# Fitting a nanobody to a methyltransferase surface

The site on ribosomal RNA small subunit methyltransferase E, from an Acidobacteriota bacterium, posed a problem of mixed chemistry. Made largely of loops, it set nonpolar alanines, valines and prolines among acidic residues, arginines and exposed backbone. A binder had to cover the greasy patches without leaving the polar groups between them short of partners.

Target sequence: MRHRIYIDAIQPTVTVSGDEFHHSIRVVRLREGEAVEVFDRTGKMAHAIVESIARDQAVLKIGDEIASRESSLNITLAMAIIQMEKFELVLQKATELGVRAIIPLVTDRIELRAERYAGKHERWERILFEAVKQSGRSVVPAIESPASFDDVIALGGLKIVFDADASPSTVEPRDRVTLFIGPEGGWSERELALARDHGAHFQRLGPRRLRAETAAIVATAVIAARFADL

Starting nanobody: EVQLLESGGGEVQPGGSLRLSCAASGFTVGSHLISWYRQAPGKQREWVSEIYTNGITYYAESVKGRFTISRDNAKNTLYLQMSSLRAEDTAVYYCAKLESGFWLGSKMHWGQGTLVTVKP

Predicted complex (target, then binder):
């Protein structure tokens, strides 16, 4: 797999410096003449060649554009607060599966206080950015501040609540969907009633109970496959 | 204190255009998920459009292609550019911010609304 370099904007010739230069030259050890891929802040991608390497910068010659690997399906993953290491795994894997936004949820049955998620936004953006680079994507998913279930279920669009006791149902493919993943303790009856009031669909992920991080990754994959992204 | 103030409503003929503004204070518009909703007389409030912190936008099917949500971070203001207006678009329009408070029973913050009337 070719190394991928983030640049400010695609132009015929681009200078790479700072952190991207250090990673590409010092860590990855790219050489002059080596083929790479670039992507910019708008999500455009292109082939490139390392034209020259100087002390503190490298020059890339930009070639043909690369077709976007971004899905036309916009998945938002709204998932309950869980242990940080498991949440960070979900950030990585959901990104690989094409998620566009992630919202940590405060729900009735969470076991952790949401304050443990405070101050982590920069770290999460780095995790998402690295997952974008590794997966060949070019758009970094949004990571929102923790929000209440009540507020997020009131947002627009198709909503799917994953509940272990739900009867399987059919949901017509759409270009946008929000997936709701509860904590290990599941959803309260109040939350289920509120979801029904907001027109949410209910789905089950097979006959066995899944851990929350497993459910988040699997729900994302199933919906992506069903709506023809996989 | 979080405040949202909508403006730009008024009367317009069918096929006309309006731009709604939502001036924000107490938070930075670019750092939050922000939405437009509307409520027609005798109807339930319905979602219209939203913009995520990374700038991705979404629209209700009934307004897709006619309305554009945007924001101006320098002015701390959210906009809804409405075009090809129809009688069915007559409603009070609200902007709403997804609450970022962790433990105090997080709620959406709503503006007071601005009336859009599309003449018959």
């Amino acid at each position: 797999m070719r190394h991928r370099i983030y640049i400010d904007a695609i132009q015929p010739t681009v200078t790479v410096s700072g952190d991207e230069f250090h990673h590409s030259i010092r860590v990855v050890r790219l050489r002059e003449g080596e083929a790479v891929e670039v992507f910019d802040r708008t999500g455009k991608m292109a082939h490139a060649i390392v034209e020259s390497i100087a002390r503190d910068q490298a020059v890339l010659k930009i070639g043909d554009e690369i077709a976007s690997r971004e899905s036309s399906l916009n998945i938002t993953l709204a998932m309950a607060i869980i242990q940080m290491e498991k949440f960070e795994l979900v950030l990585q894997k959901a990104t690989e599966l094409g998620v566009r936004a992630i919202i940590p949820l405060v729900t009735d049955r969470i076991e952790l206080r949401a304050e443990r998620y405070a101050g982590k936004h920069e770290r999460w953006e780095r995790i998402l950015f690295e997952a974008v680079k590794q997966s060949g994507r070019s758009v970094v998913p949004a990571i929102e501040s923790p929000a209440s279930f009540d507020d997020v279920i009131a947002l627009g669009g198709l909503k799917i609540v994953f509940d272990a006791d739900a009867s399987p149902s059919t949901v017509e493919p759409r270009d946008r969907v929000t997936l709701f993943i509860g904590p290990e303790g599941g959803w309260s009856e109040r939350e289920l009633a509120l979801a029904r009031d907001h027109g949410a669909h209910f789905q089950r992920l097979g006959p066995r109970r899944l851990r929350a991080e497993t459910a988040a990754i699997v729900a994302t994959a199933v919906i992506a496959a069903r709506f023809a992204d996989l | 204190e979080v405040q949202l103030l909508e403006s730009g409503g008024g009367e317009v003929q069918p096929g006309g255009s309006l731009r709604l503004s939502c001036a924000a204070s107490g938070f930075t518009v670019g750092s939050h998920l922000i939405s437009w909703y509307r409520q027609a007389p005798g109807k339930q409030r319905e979602w219209v459009s939203e913009i995520y912190t990374n700038g991705i936008t979404y629209y209700a099917e009934s307004v897709k292609g006619r309305f554009t949500i945007s924001r101006d971070n320098a002015k701390n203001t959210l906009y809804l550019q409405m075009s090809s207006l129809r009688a069915e678009d007559t409603a009070v329009y609200y902007c709403a911010k997804l609450e970022s408070g962790f433990w105090l029973g997080s709620k959406m913050h709503w503006g007071q609304g601005t009336l859009v009337t599309v003449k018959p």

All structures were computer models, and the effects on binding were predicted from them rather than measured. Residues are numbered sequentially along each chain, not by an antibody scheme. Every mutation was made in the nanobody, and each round was built on the running best and compared with it.

## The CDR3 loop and CDR2

Round 1 combined W103N and G105R in CDR3, for a large predicted gain. The tryptophan had only grazed target E115, and the asparagine only grazed target V106. Position 105 had no stable contact before or after. The new packing appeared elsewhere: binder L104 settled against target V106 and T107, and binder L33 against target E144.

Removing a bulky, little-used ring or replacing a flexible glycine may have reseated the loop, though their effects could not be separated. Both mutations were carried forward.

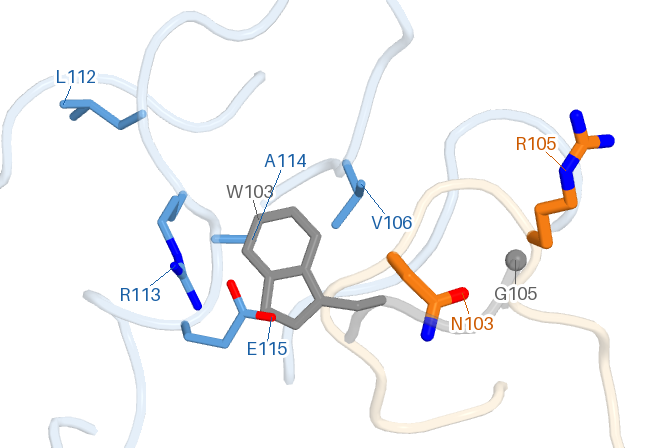
W103N and G105R, with old side chains in gray, new ones in orange, and target residues including V106, A114 and E115 in blue. Throughout, dashed lines are the polar contacts of just the one model drawn; the text counts only contacts that most of the models share.

In round 2, the CDR2 mutation T53H was predicted to diminish binding sharply. The threonine had packed against target E144 and hydrogen-bonded to it through both backbone and side chain. The variant could not be placed reliably on the target, so its contacts were unknown. A histidine ring probably could not reproduce the close fit of the small hydroxyl, and T53 stayed.

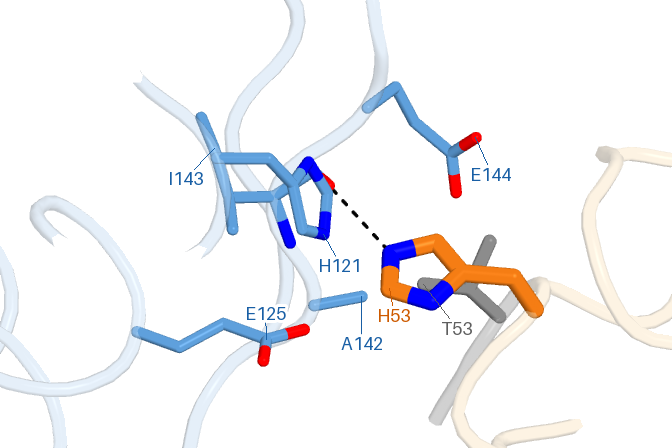
T53H beside target A142, I143 and E144.

Round 3 introduced L104K in CDR3, and the modelled interaction got stronger. The lysine kept the leucine's packing on target V106, T107 and D108 and added a hydrogen bond to the backbone of D108. Lysine plausibly suited this spot because its hydrocarbon stem could lie along the surface while its amine reached a carbonyl. This variant became the running best.

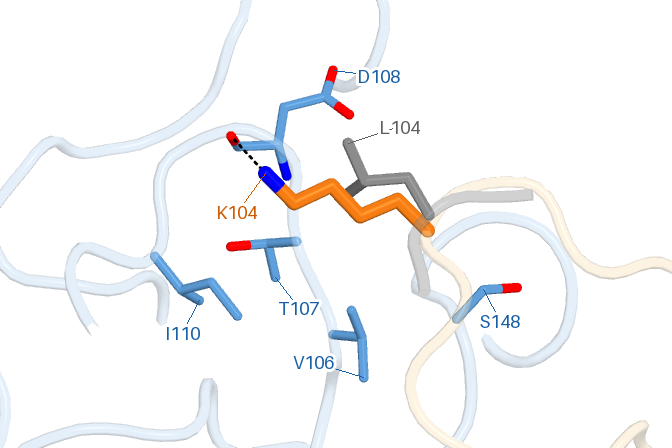
L104K with target V106, T107 and D108.

Round 4 paired F102P with K107G, both in CDR3, giving what was expected to be a much weaker binder. The phenylalanine had spread across target I81, A114, E115, Y117, A118 and P146, whereas proline reached only A114 and E115. Binder G107 gained a backbone hydrogen bond to target D151, but binder G101 lost its bond to target P146. New polar contacts apparently could not repay the loss of broad aromatic packing, and the pair was dropped.

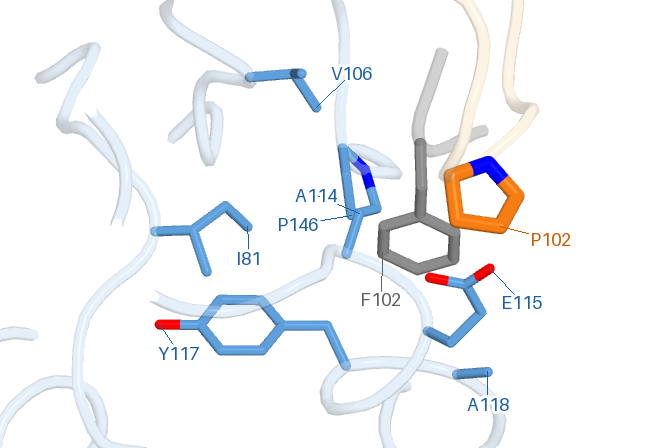
F102P among target I81, A114, E115, Y117, A118 and P146.

## CDR1 and CDR2 around target E144

Round 5 tried L33Y in CDR1 with T53K in CDR2, and the predicted loss was large. Binder L33 had rested on target E144 and L155, while T53 had hydrogen-bonded to that same glutamate. No dependable pose emerged for the variant, which was discarded.

A lysine near a glutamate can look attractive, but opposite charges help only if the geometry allows. As in round 2, a larger residue at 53 may not have fitted, although the tyrosine could also have been responsible.

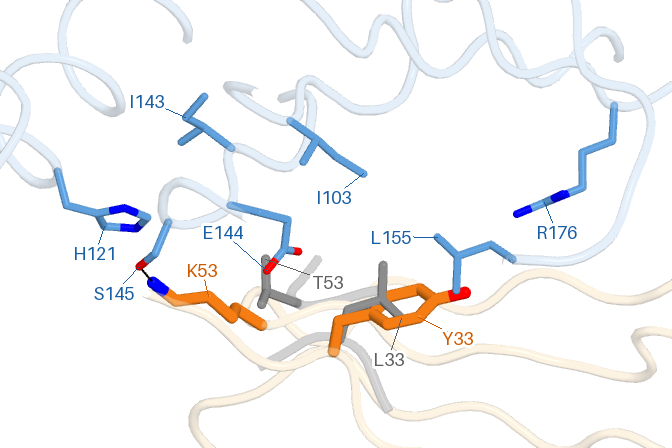
L33Y and T53K with target I143, E144, S145 and L155.

## CDR3 along target P146 to D151

G101A and K107R, in round 6, were expected to reduce affinity and were not kept. The alanine preserved the glycine's backbone hydrogen bond to target P146 and added packing on target V106, A147 and S148. Arginine at 107, like lysine, only brushed target D151. Meanwhile, binder L33, F102 and K104 lost their respective contacts with target E144, I81 and T107. Even a methyl group may have shifted the loop, though the arginine's part was unresolved.

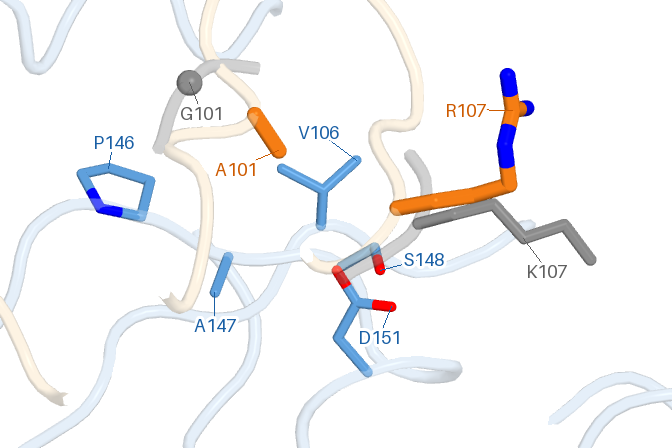
G101A and K107R near target V106, P146, A147, S148 and D151.

With G101I and N103T in round 7, the modelled interaction became far weaker. The isoleucine kept the backbone bond and touched target V106, A114, P146, A147 and S148, while the threonine found no lasting partner. Binder Y52, F102 and K104 came away from target I103, I81 and V106, respectively. Extra contact at one position again coincided with losses at others, which suggested crowding. The running best was unchanged.

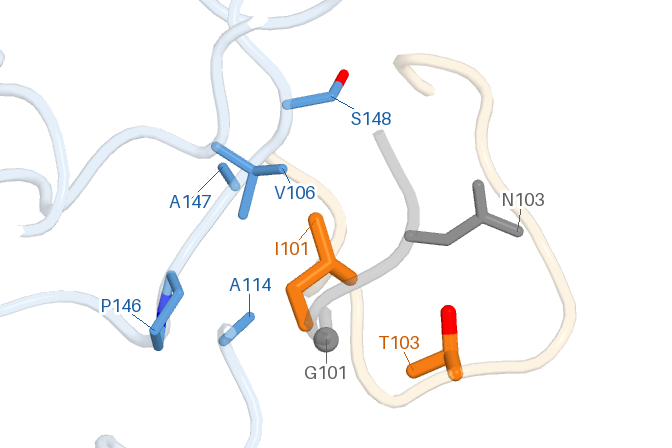
G101I and N103T beside target V106, A114, P146, A147 and S148.

Round 8 tested E99I alone, which was predicted to diminish binding. The glutamate had lain at the fringe of target P146, A147 and D151, and the isoleucine stayed just as marginal to P146 and A147. Binder M108 picked up target L155, but binder F102 lost target I81 and Y117. The direct contacts explained little, though a branched, nonpolar residue may have altered how the loop presented F102. The mutation was set aside.

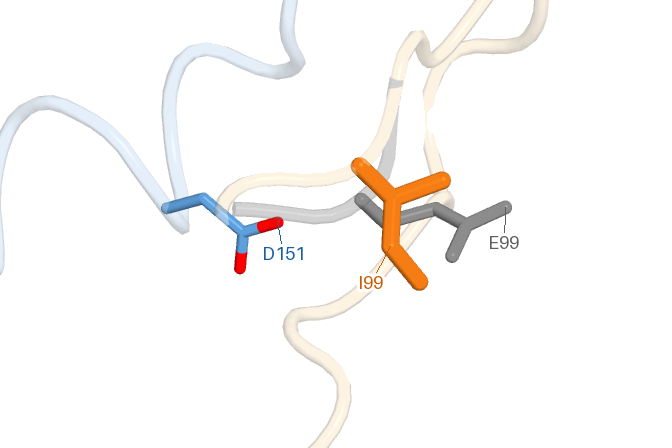
E99I with target D151.

Round 9 brought E99P together with F102Y, at a large predicted loss. Proline skimmed the same target residues as the glutamate had. The tyrosine held target A114, E115, A118 and P146 but not I81 or Y117, and binder Y37 lost its hydrogen bond to the backbone of target A154. The added hydroxyl may have suited this mostly nonpolar patch poorly, or proline may have constrained the loop. Neither was retained.

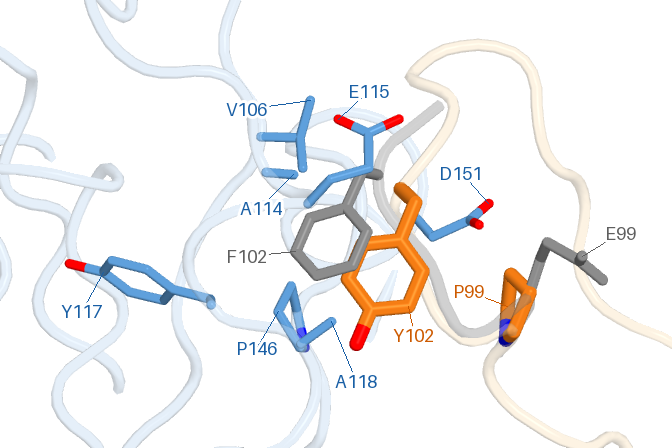
E99P and F102Y with target A114, E115, Y117, A118, P146 and D151.

## The aromatic residues of CDR2 and CDR3

Round 10 made Y52T and Y58E in CDR2, and the result was expected to be a far weaker binder. Binder Y52 had covered target T76, A101, I103, A142 and E144 and hydrogen-bonded to target R176. Binder Y58 had lain against target N74 and R176. The variant had no trustworthy placement and was rejected. Removing both rings presumably cost more packing than any attraction between the new glutamate and target R176 could replace.

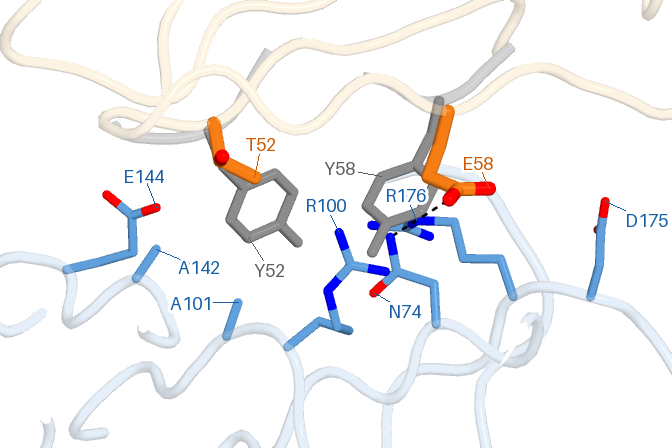
Y52T and Y58E with target N74, A101, A142, E144 and R176.

In round 11, F102L, N103Y and K104P together weakened the modelled interaction. Leucine, like proline earlier at 102, reached only target A114 and E115. The tyrosine at 103 remained peripheral. Proline at 104 kept target V106 but gave up T107 and D108, including the hydrogen bond. Nonpolar character alone seemed insufficient at 102 and 104, where reach and shape probably mattered too. The running best stood.

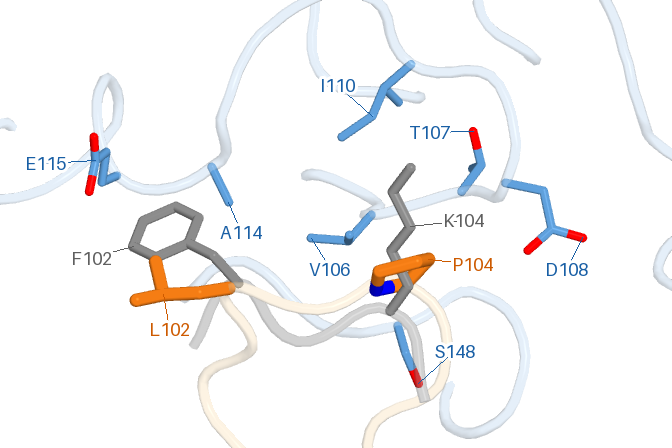
F102L and K104P against target V106, T107, D108, A114 and E115.

Round 12 combined Y58N and G101V, which were expected to reduce affinity. The asparagine hydrogen-bonded to target N74 and still touched R176. The valine kept the backbone bond to target P146 and packed there and on V106, A147 and S148. However, binder L33, Y52 and F102 lost target E144, I103 and I81, respectively.

The pair was dropped. Alanine, isoleucine and valine at 101 had each accompanied a predicted loss, which hinted at a preference for glycine, though none was tested alone.

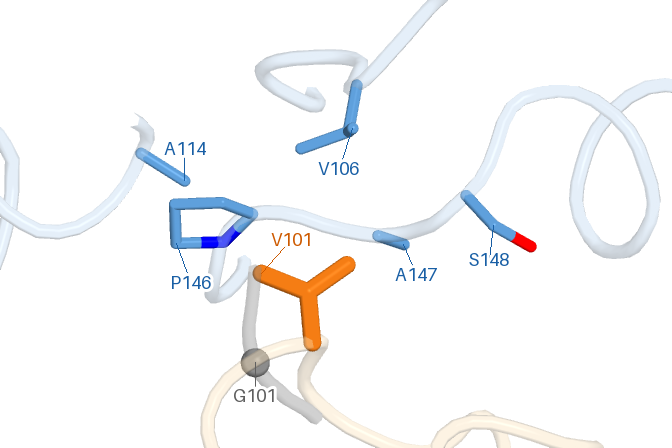
G101V beside target V106, P146, A147 and S148.

Y58I, S100N and N103M followed in round 13 and were predicted to diminish binding greatly. Isoleucine still contacted target N74 and R176, asparagine packed against target S145, and methionine made only glancing contact. Binder Y52 traded its packing on target T76 for a hydrogen bond and lost I103, while binder L33 lost target E144. These modest shifts did not clearly account for so large an effect. None of the mutations was kept.

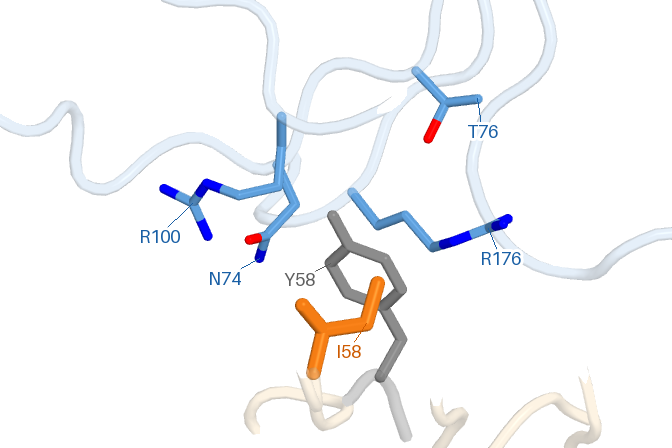
Y58I with target N74, T76, R100 and R176.

Round 14 joined Y52V in CDR2 to L98Y in CDR3, and the modelled interaction got much weaker. No reliable binding geometry was found, and the variant was discarded. Valine lacked both the broad ring of Y52 and the hydroxyl that could bond to target R176, so the result echoed round 10. A tyrosine might also have been too large where binder L98 had met target D151.

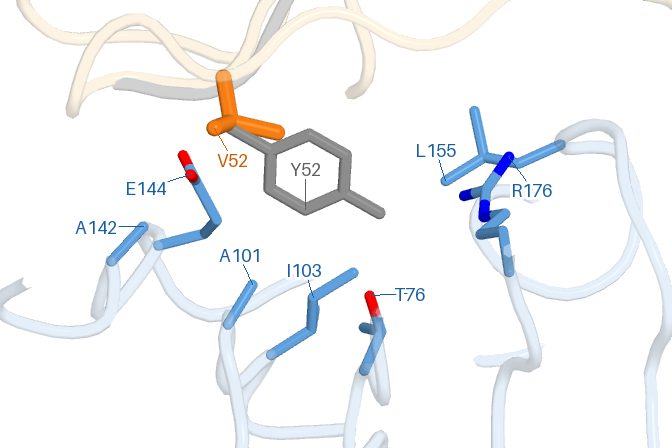
Y52V, with the variant laid onto the earlier design's pose, among target T76, A101, I103, A142, E144 and R176.

## The loops around target R100 and S148

Round 15 introduced I56D in CDR2 with E99D and S106G in CDR3, a set predicted to boost binding. Binder I56 had simply leaned on target R100, whereas aspartate formed a salt bridge with it. Binder D99 gained a backbone hydrogen bond to target D151. G106 kept the backbone bond to target S148, although the serine's side-chain bond was gone.

Binder Y58 also gained a hydrogen bond to target N74. Binder G101 lost its bond to target P146 and F102 lost target I81, so neither contact appeared indispensable. Charge pairing was a plausible source of the gain, but no variant isolated it. All three mutations entered the running best.

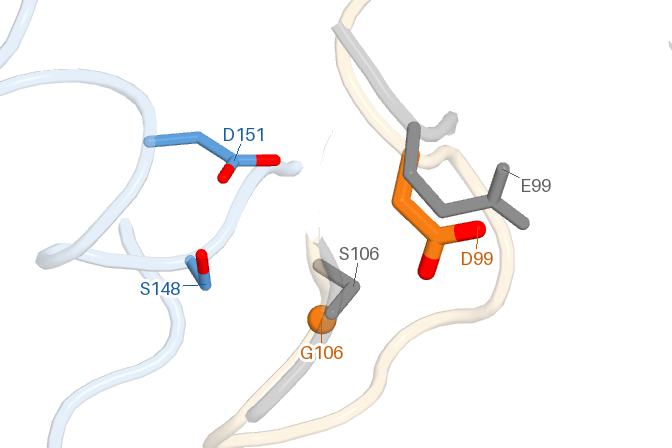
E99D and S106G beside target S148 and D151.

In round 16, N54F in CDR2 produced a large predicted loss. The asparagine had hydrogen-bonded to the backbone of target R100 and V140 and packed against P141 and A142. Phenylalanine touched only target V139. Its ring could not satisfy backbone polar groups as an amide could, which probably explained the loss, and N54 was retained.

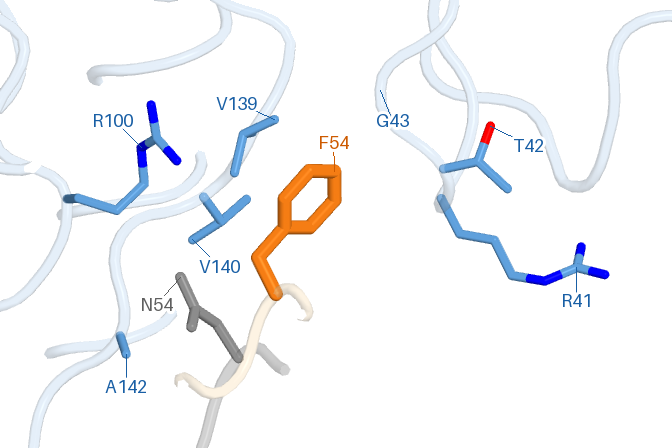
N54F with target R100, V139, V140 and A142.

## The whole interface

The best design overall came from round 15 and carried I56D, E99D, W103N, L104K, G105R and S106G. It was expected to be a much stronger binder than the start, and its interface was modelled with confidence. In that model, binder R105 formed a salt bridge with target D108, although it also lay against the like-charged target R190.

Final nanobody: EVQLLESGGGEVQPGGSLRLSCAASGFTVGSHLISWYRQAPGKQREWVSEIYTNGDTYYAESVKGRFTISRDNAKNTLYLQMSSLRAEDTAVYYCAKLDSGFNKRGKMHWGQGTLVTVKP

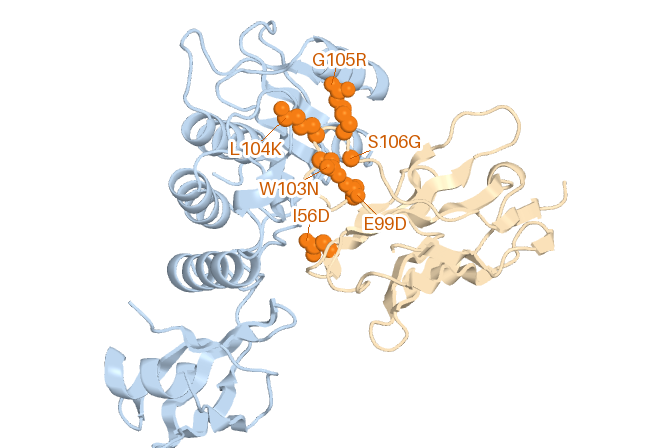
The final complex, with the target in pale blue, the binder in pale orange, and side chains that differ from the start as orange spheres.

The predictions favored an interface carried by CDR2 and CDR3. In CDR2, that meant tyrosines at 52 and 58 against target R176, a small hydroxyl at 53 for target E144, and an amide at 54 for the target backbone. An acid at 56, facing target R100, belonged to the preferred combination. In CDR3, they favored phenylalanine at 102 across the target patch around A114 and P146, and lysine at 104 for both packing and a hydrogen bond. They also leaned toward an acidic residue at 99 and glycine at 101.

The evidence was cleanest at binder positions 53, 54, 99 and 104, where single mutations were tested. Overall, the predictions argued against bulky replacements for the small polar residues of CDR2, against shrinking the aromatic residues at 52, 58 and 102, and against adding a side chain at 101 merely to touch more of the target.